# Shaping a nanobody against a FeoA-like domain

A phenylalanine on a loop of the target lies against a tyrosine and a tryptophan of the nanobody framework. It marks one end of a site that continues across a methionine-bearing helix to the exposed edge of a β-strand. The target is the ferrous iron transporter FeoA-like domain-containing protein from Corynebacterium.

Target sequence: MLSLFSIPVGHSCVLQHVGEEFLSRPMRQRMAELGLRAGTHIAICQKTAGGGRVLRIGNTRYAVDKDTSKQLMVAAGEN

Starting nanobody sequence: QVQLQESGGGLVQAGGSLRLSCAASGSIFSDLIMGWYRQAPGKLRELVAAISTGGSTDYADSVKGRFTISRDNAKNTVYLQMNSLKAEDTAVYYCNAFLMTRITIRSYWGQGTQVTVSS

In silico complex, binder last:
């Protein structure tokens, strides 16, 4: 299982679960409300200056910081 | 930008109590999910407690029943009431603010406040 942080720019992945020991229940619930849940297809568009990522989910782009990107556990190589 | 300042740490005897405060500025406080994390020397930073925008709480198993997180949106402040303190609670305590909108996910951290529990 890989974290989103390890997925190269230009590649995609599928969210499997989130880090429950570091991300609180309110954080995880908010993420699910906004479309980040198990089975979500994510493309990595670019890296940001602080070590974060710009993701594409459907037609929406998200800027995700470095710490959160390390807590998103994914399956790589899904197209 | 969110800026966070912790206060209230110090030295306390085992079985004692402390109340930590974290003042937030730079964003709408009521939109922030607030939390407390702690880090002891040589260990990873771990979640202690969190409180949602609506007041729902989450606690680490090790602190349930002893610690209480609360927020005062009028004062832009989150609190951690720590009762029945144990030596194992010795750590630097960090305030965290989590912002998630439709276009960004971002955490902000304070500089930390030391809590030392002596026997």
């Amino acid at each position: 299982m890989l974290s989103l942080f390890s997925i190269p720019v230009g590649h995609s992945c599928v969210l499997q679960h989130v880090g429950e020991e570091f991300l609180s229940r309110p954080m995880r619930q908010r993420m699910a409300e906004l479309g980040l849940r198990a089975g979500t297809h994510i493309a990595i568009c670019q890296k940001t200056a602080g070590g974060g990522r710009v993701l594409r989910i459907g037609n929406t782009r998200y800027a995700v910081d470095k710490d959160t990107s390390k807590q998103l556990m994914v399956a790589a190589g899904e197209n | 930008q969110v800026q966070l300042q912790e206060s209230g740490g110090g030295l306390v005897q085992a079985g004692g109590s402390l109340r930590l405060s974290c003042a937030a500025s730079g964003s709408i406080f009521s939109d922030l999910i607030m939390g407390w994390y702690r880090q002891a020397p040589g260990k990873l930073r771990e979640l202690v407690a969190a409180i949602s925008t609506g007041g729902s709480t989450d606690y680490a198993d090790s602190v349930k029943g002893r610690f209480t997180i609360s927020r005062d949106n009028a004062k832009n402040t989150v609190y951690l009431q720590m009762n029945s303190l144990k030596a194992e609670d010795t750590a630097v305590y960090y305030c965290n603010a989590f912002l998630m909108t439709r276009i960004t996910i971002r955490s902000y951290w304070g500089q930390g406040t030391q809590v030392t529990v002596s026997s």

All structures and effects here come from a model that predicts and rates interfaces, and none has been confirmed by experiment. Residues are numbered sequentially along each chain, without an antibody numbering scheme.

In the starting complex, the binder's Y37 and W109 meet that phenylalanine, target F22. Binder I33 in CDR1, S52 and D58 in CDR2, and F98 and M100 in CDR3 face the helix. Further along CDR3, I103 and I105 pair their backbones with target A63 and D65. Each design is built on the current lead, the best sequence so far, and compared with it.

## CDR3 between the strand and the helix

The substitution I105L, in CDR3, is predicted to impair binding. Leucine keeps the backbone hydrogen bonds to target A63 and D65, still rests against V64 and T68, and also reaches M31. The contacts alone do not explain the drop. One possibility is that isoleucine, which branches at its β-carbon, better suits the extended backbone needed for strand pairing.

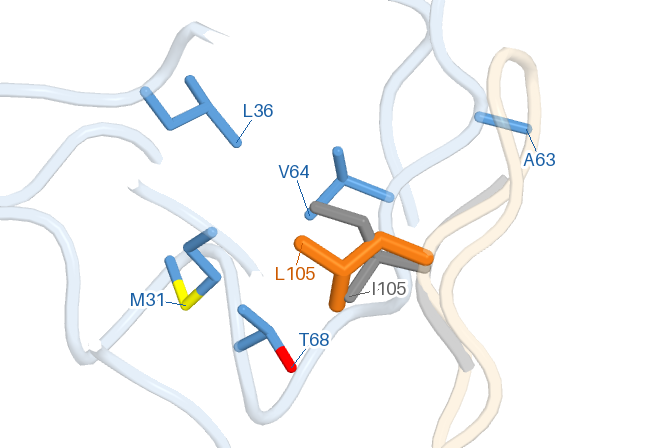
I105L beside target M31, L36, A63, V64 and T68, with the old side chain in gray, the new one in orange and target residues in blue. Throughout, dashed lines are the polar contacts of just the one model drawn; the text counts only contacts that most of the models share.

With S52A/T101V, in CDR2 and CDR3, computed binding goes down. Alanine touches target P26 as serine does, and valine, like threonine, only grazes target R30, L34 and Y62. Both substitutions remove a hydroxyl without gaining any packing, which may be a poor trade, but their effects cannot be separated.

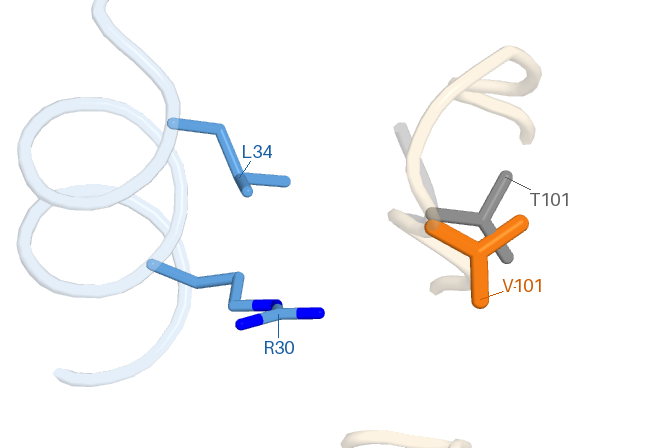
T101V with target R30 and L34.

Predicted binding is weaker for M100L/I105L. The binder's M100 lies along target R30, M31, L34 and L36, and its backbone hydrogen-bonds to R30. Leucine there loses that bond and the L36 contact, while binder I33 also parts from R30. L105 keeps the strand pairing but exchanges target T68 for M31 and L36. Since I105L is unfavorable alone, this design says little about M100L itself.

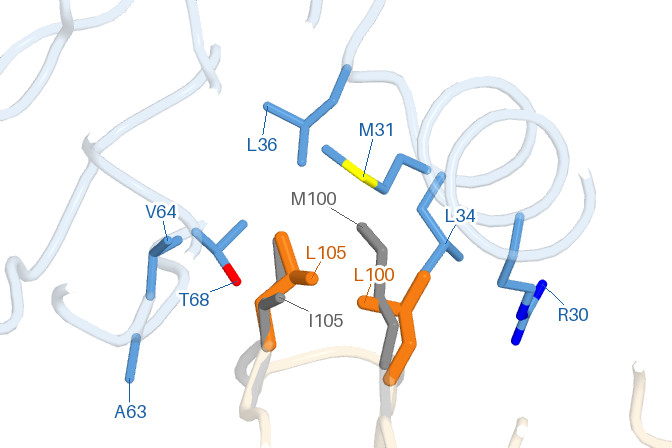
M100L/I105L among target R30, M31, L34, L36, V64 and T68.

## CDR1 and CDR2 at the start of the helix

I33L, in CDR1, lowers computed binding. Isoleucine fits against target P26, M27 and R30, whereas leucine reaches only P26 and M27. The change spreads to CDR3, where F98 loses target M31 and M100 loses its backbone bond to R30. Moving a single methyl group appears to be enough to disturb how neighboring loops sit on the helix.

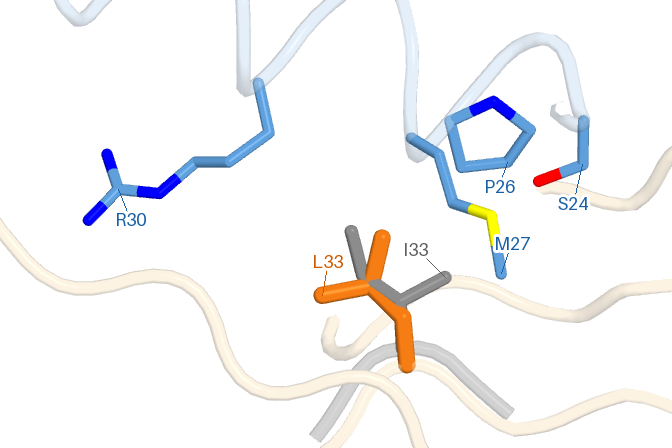
I33L facing target S24, P26, M27 and R30.

The pair I33V/A50F is predicted to impair binding severely. The model finds no reliable placement for the binder, so there are no new contacts to read. Valine shortens the side chain that meets target P26, M27 and R30, and phenylalanine adds a ring in CDR2 where alanine just brushes target S24 and P26. Lost packing or crowding could be responsible.

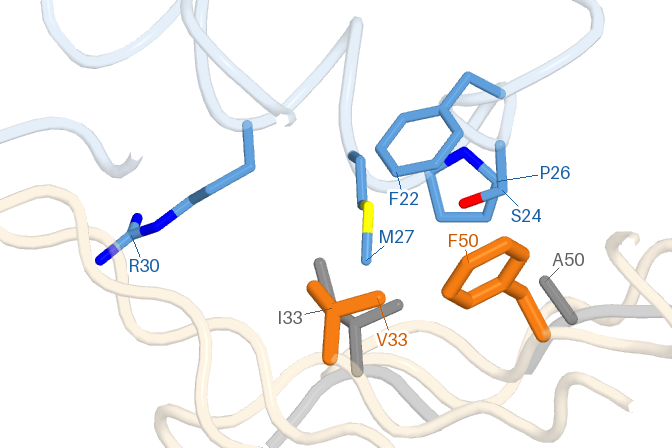
I33V/A50F with target F22, S24, P26, M27 and R30.

For D58V/S107T, in CDR2 and CDR3, computed binding falls sharply. Valine still touches target R25 and P26 but cannot make the hydrogen bond that aspartate forms with the R25 backbone. Threonine keeps the backbone bond to target D65 and adds one from its side chain, and binder M100 picks up target Y62. The lost aspartate bond is a plausible cause, although neither substitution is tested alone. The starting sequence remains the current lead.

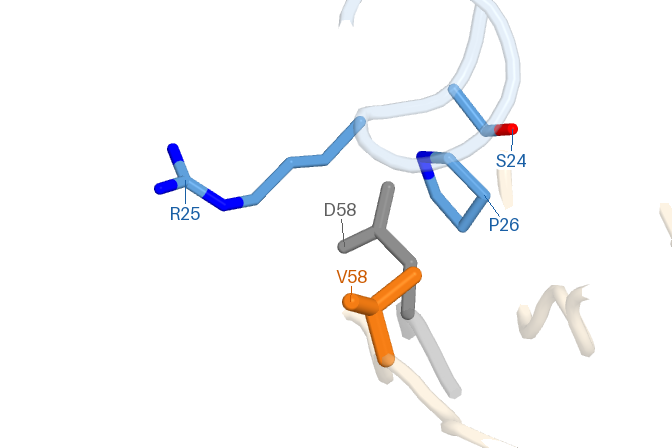
D58V next to target S24, R25 and P26.

## The CDR3 turn and the helix face

M100V/T104L, both in CDR3, is predicted to improve binding. Valine retains target R30 and L34 while giving up methionine's contacts with M31 and L36 and the backbone bond to R30. At binder position 104, threonine only skims target Y62 and A63, whereas leucine settles against A63.

The gain may come from this new nonpolar packing, from a less flexible side chain at 100, or from both. A design can evidently lose contacts and still fare better. This one becomes the current lead, and both substitutions are carried forward.

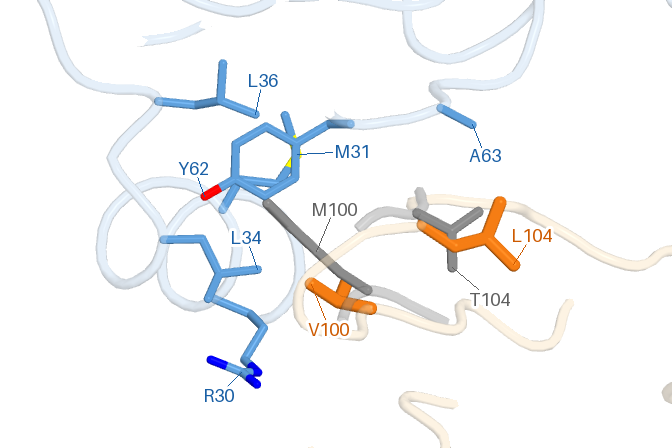
M100V/T104L with target R30, M31, L34, L36, Y62 and A63.

V100I leaves predicted binding about the same. Isoleucine keeps target R30 and L34, and its extra carbon restores the contact with M31. Reaching M31 from here therefore seems to add little, and either β-branched residue serves. The current lead keeps valine.

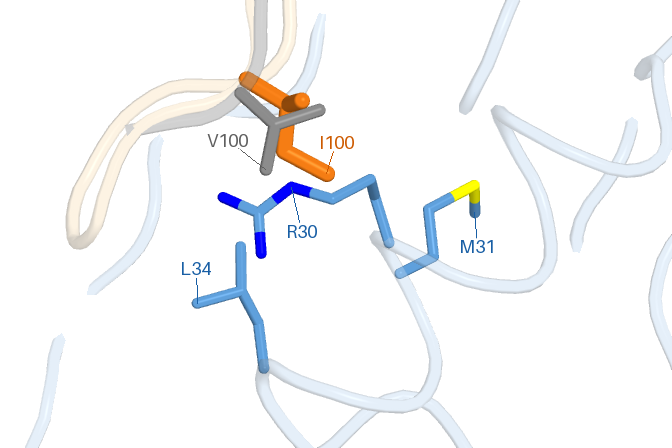
V100I against target R30, M31 and L34.

Computed binding goes down with I33T. Threonine is β-branched like isoleucine, but shorter and polar. Close packing against target P26, M27 and R30 gives way to glancing contact with S24, P26 and M27. Binder Y37 gains a contact with M27, which apparently does not make up for the missing nonpolar surface.

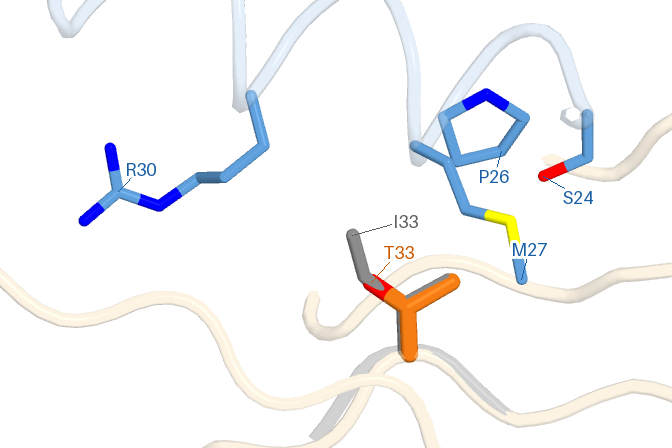
I33T near target S24, P26, M27 and R30.

The CDR3 substitution R102A makes no appreciable difference to computed binding. Arginine and alanine are both at the very margin of target T60, R61 and Y62, so the long charged side chain probably contributes little to the interface. The substitution is not kept.

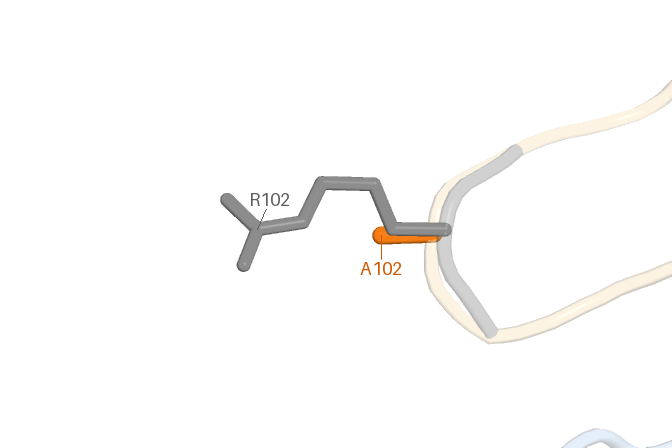
R102A, with no target residue near enough to be drawn.

## The base of CDR3 and its neighbors

Combining substitutions in CDR1 and CDR3, I33S/S107Y makes predicted binding much weaker. The modelled complex is too uncertain to interpret. Serine removes most of the side chain that covers target P26, M27 and R30, and tyrosine puts a large ring where the binder's backbone bonds to target D65. Either could upset the fit.

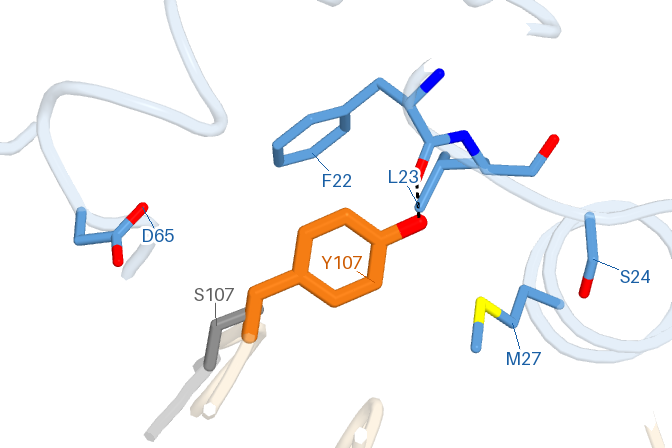
S107Y with target F22, L23, S24, M27 and D65.

With S107N, computed binding goes up. Serine holds target D65 only through its backbone. Asparagine preserves that bond and adds side-chain hydrogen bonds to target D65 and T68. Its compact amide can both donate and accept hydrogen bonds, which probably suits this polar spot just beyond the strand. The substitution is kept, making the current lead M100V/T104L/S107N.

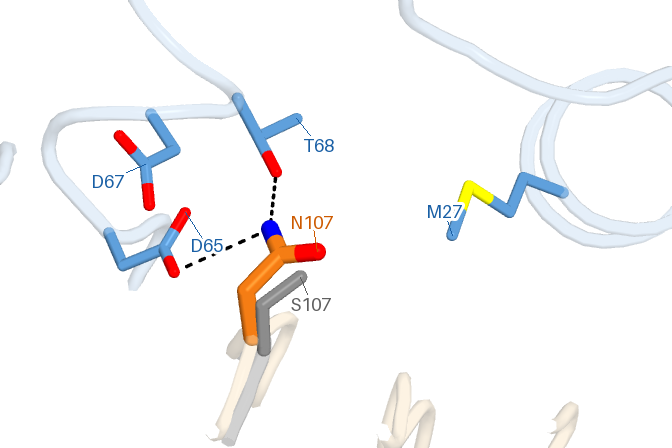
S107N beside target M27, D65, D67 and T68.

D58L/F98E is predicted to impair binding greatly, and no dependable arrangement of the complex emerges. In the current lead, binder D58 forms a salt bridge with target R25 as well as bonding to its backbone, and binder F98 lies on target M27 and M31. The design puts a hydrocarbon beside the arginine and a charge beside the methionines. Both look like chemical mismatches, though their shares of the loss are unknown.

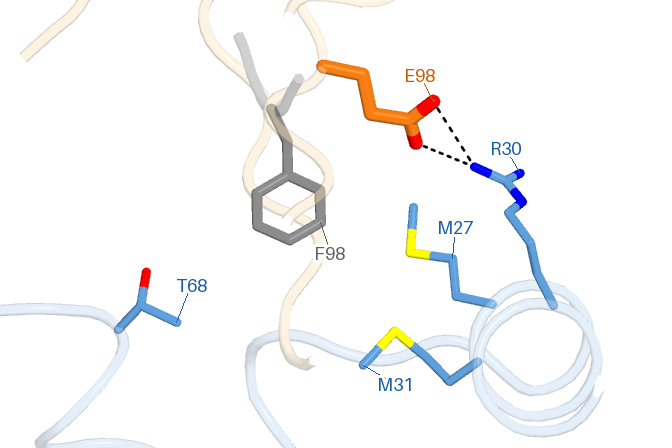
F98E with target M27, R30, M31 and T68.

Predicted binding is far weaker for I33M/N96S. Methionine touches the same target residues as isoleucine: P26, M27 and R30. At the base of CDR3, N96 has only a faint contact with target M27, and serine has no consistent contact at all. These small differences do not account for so large a drop.

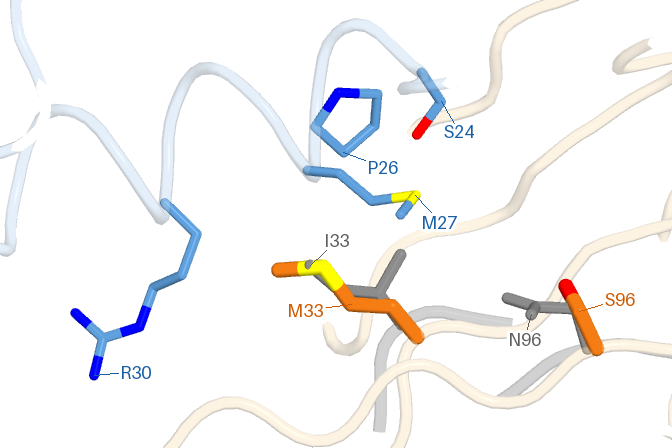
I33M/N96S near target S24, P26, M27 and R30.

N107W sends computed binding steeply down. Tryptophan spreads over target F22, L23, M27, D65 and D67, keeping the backbone bond to D65 and a hydrogen bond to T68, but losing the side-chain bond to D65. Its bulk may also crowd a region where binder W109 already meets target F22 and D67. Touching more of the target does not guarantee a better fit.

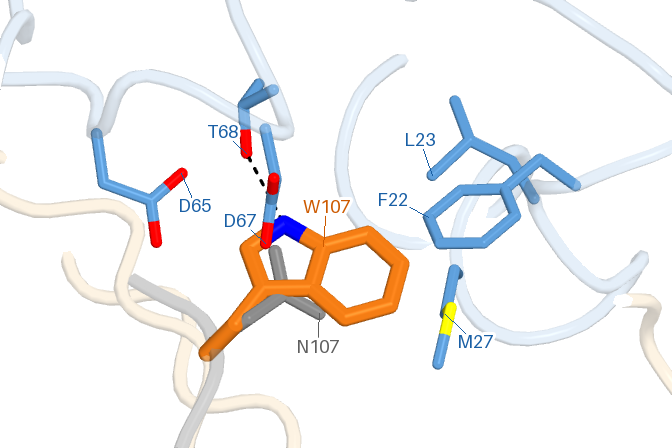
N107W among target F22, L23, M27, D65, D67 and T68.

## The strand edge and the CDR2 rim

The substitution I105G weakens predicted binding. The backbone pairing with target A63 and D65 survives, but the packing that isoleucine makes in the current lead, against target L34, V64 and T68, disappears. The side chain thus seems to matter in its own right, and glycine's flexibility may add a further cost.

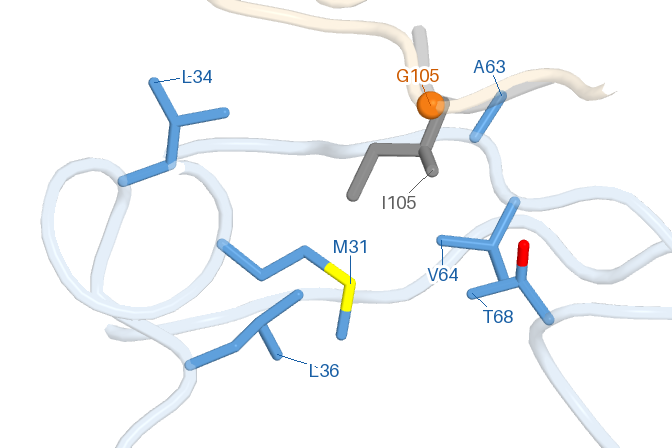
I105G with target M31, L34, L36, A63, V64 and T68.

D58E is predicted to impair binding. Glutamate still touches target R25 and bonds to its backbone, and it adds a contact with S24, but the salt bridge is gone. The charge is unchanged, so the likely problem is that the extra methylene places the carboxylate less well.

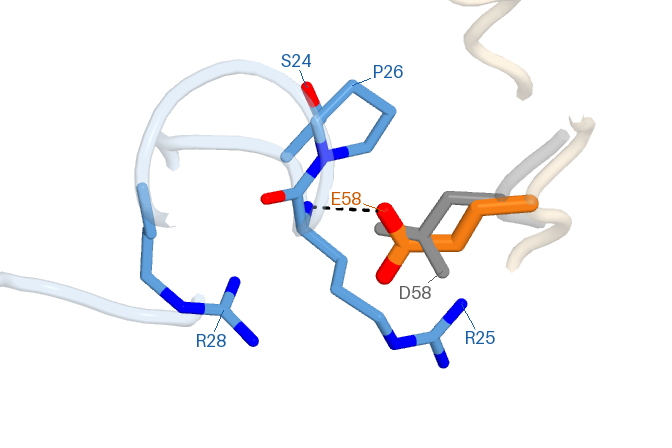
D58E beside target S24, R25, P26 and R28.

Computed binding drops with S52R. Arginine keeps serine's contact with target P26 and forms a salt bridge with target E33, while binder D31 gains one with target R30. However, the new arginine also lies close to the positive charge of R30. That repulsion, or the cost of ordering a long side chain, may outweigh the new pairings.

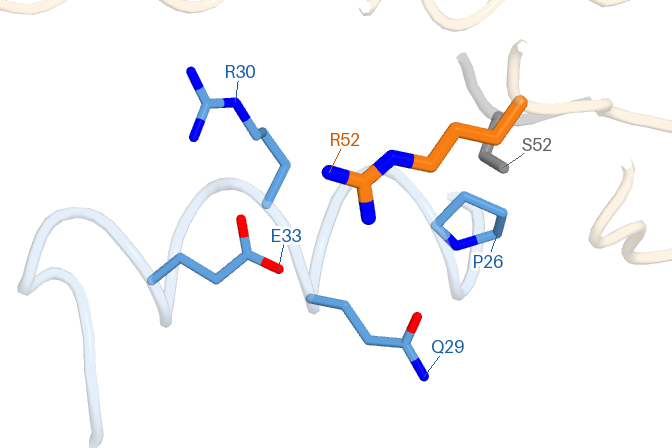
S52R with target P26, Q29, R30 and E33.

For I105F, predicted binding is weaker. The ring keeps target L34 and V64, gains M31, L36 and Y62, and loses T68, with the backbone pairing intact. Leucine, glycine and phenylalanine all fall short here, which suggests that isoleucine's β-branched shape matters more than the area covered.

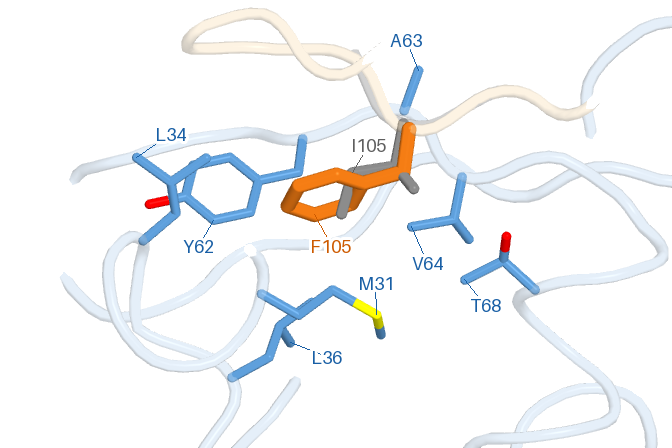
I105F among target M31, L34, L36, Y62, A63, V64 and T68.

## The interface as a whole

The best design overall is M100V/T104L/S107N. Its predicted binding is much stronger than that of the starting nanobody, and its interface is modelled with confidence.

Final sequence: QVQLQESGGGLVQAGGSLRLSCAASGSIFSDLIMGWYRQAPGKLRELVAAISTGGSTDYADSVKGRFTISRDNAKNTVYLQMNSLKAEDTAVYYCNAFLVTRILIRNYWGQGTQVTVSS

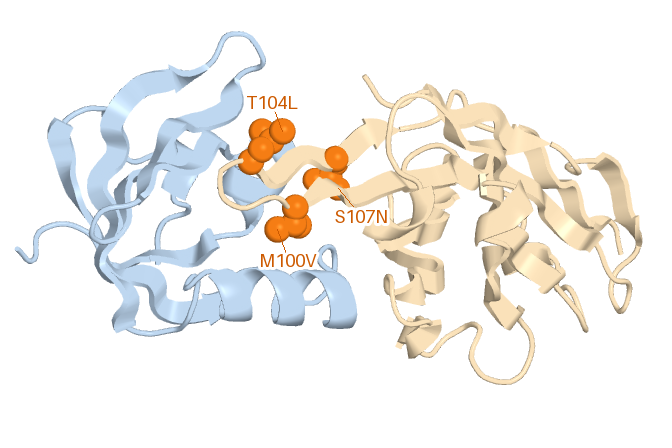
The whole final complex, with the target in pale blue, the binder in pale orange and the side chains of M100V/T104L/S107N as orange spheres.

Along the target's strand, the predictions favor a CDR3 that pairs its backbone through positions 103 and 105, with isoleucine at 105. Just beyond it, they favor a compact polar side chain at 107, where asparagine bonds to target D65 and T68. Valine or isoleucine at binder position 100 does well in combination with leucine at 104, while position 102 accepts arginine or alanine.

On the helix, the predictions favor isoleucine at binder position 33, the small serine at 52, and aspartate at 58 to engage target R25. Binder F98 covers target M27 and M31, though it is only changed as part of a pair. Framework Y37, L47 and W109 hold the loop around target F22 and S24 and remain untested.

The changes to avoid, by these predictions, are reshaping the isoleucines at 33 and 105, lengthening or removing the acid at 58, placing a large aromatic ring at 107, and bringing a positive charge near target R30. The modelled interface responds more to side chains of suitable shape and polarity than to added contacts.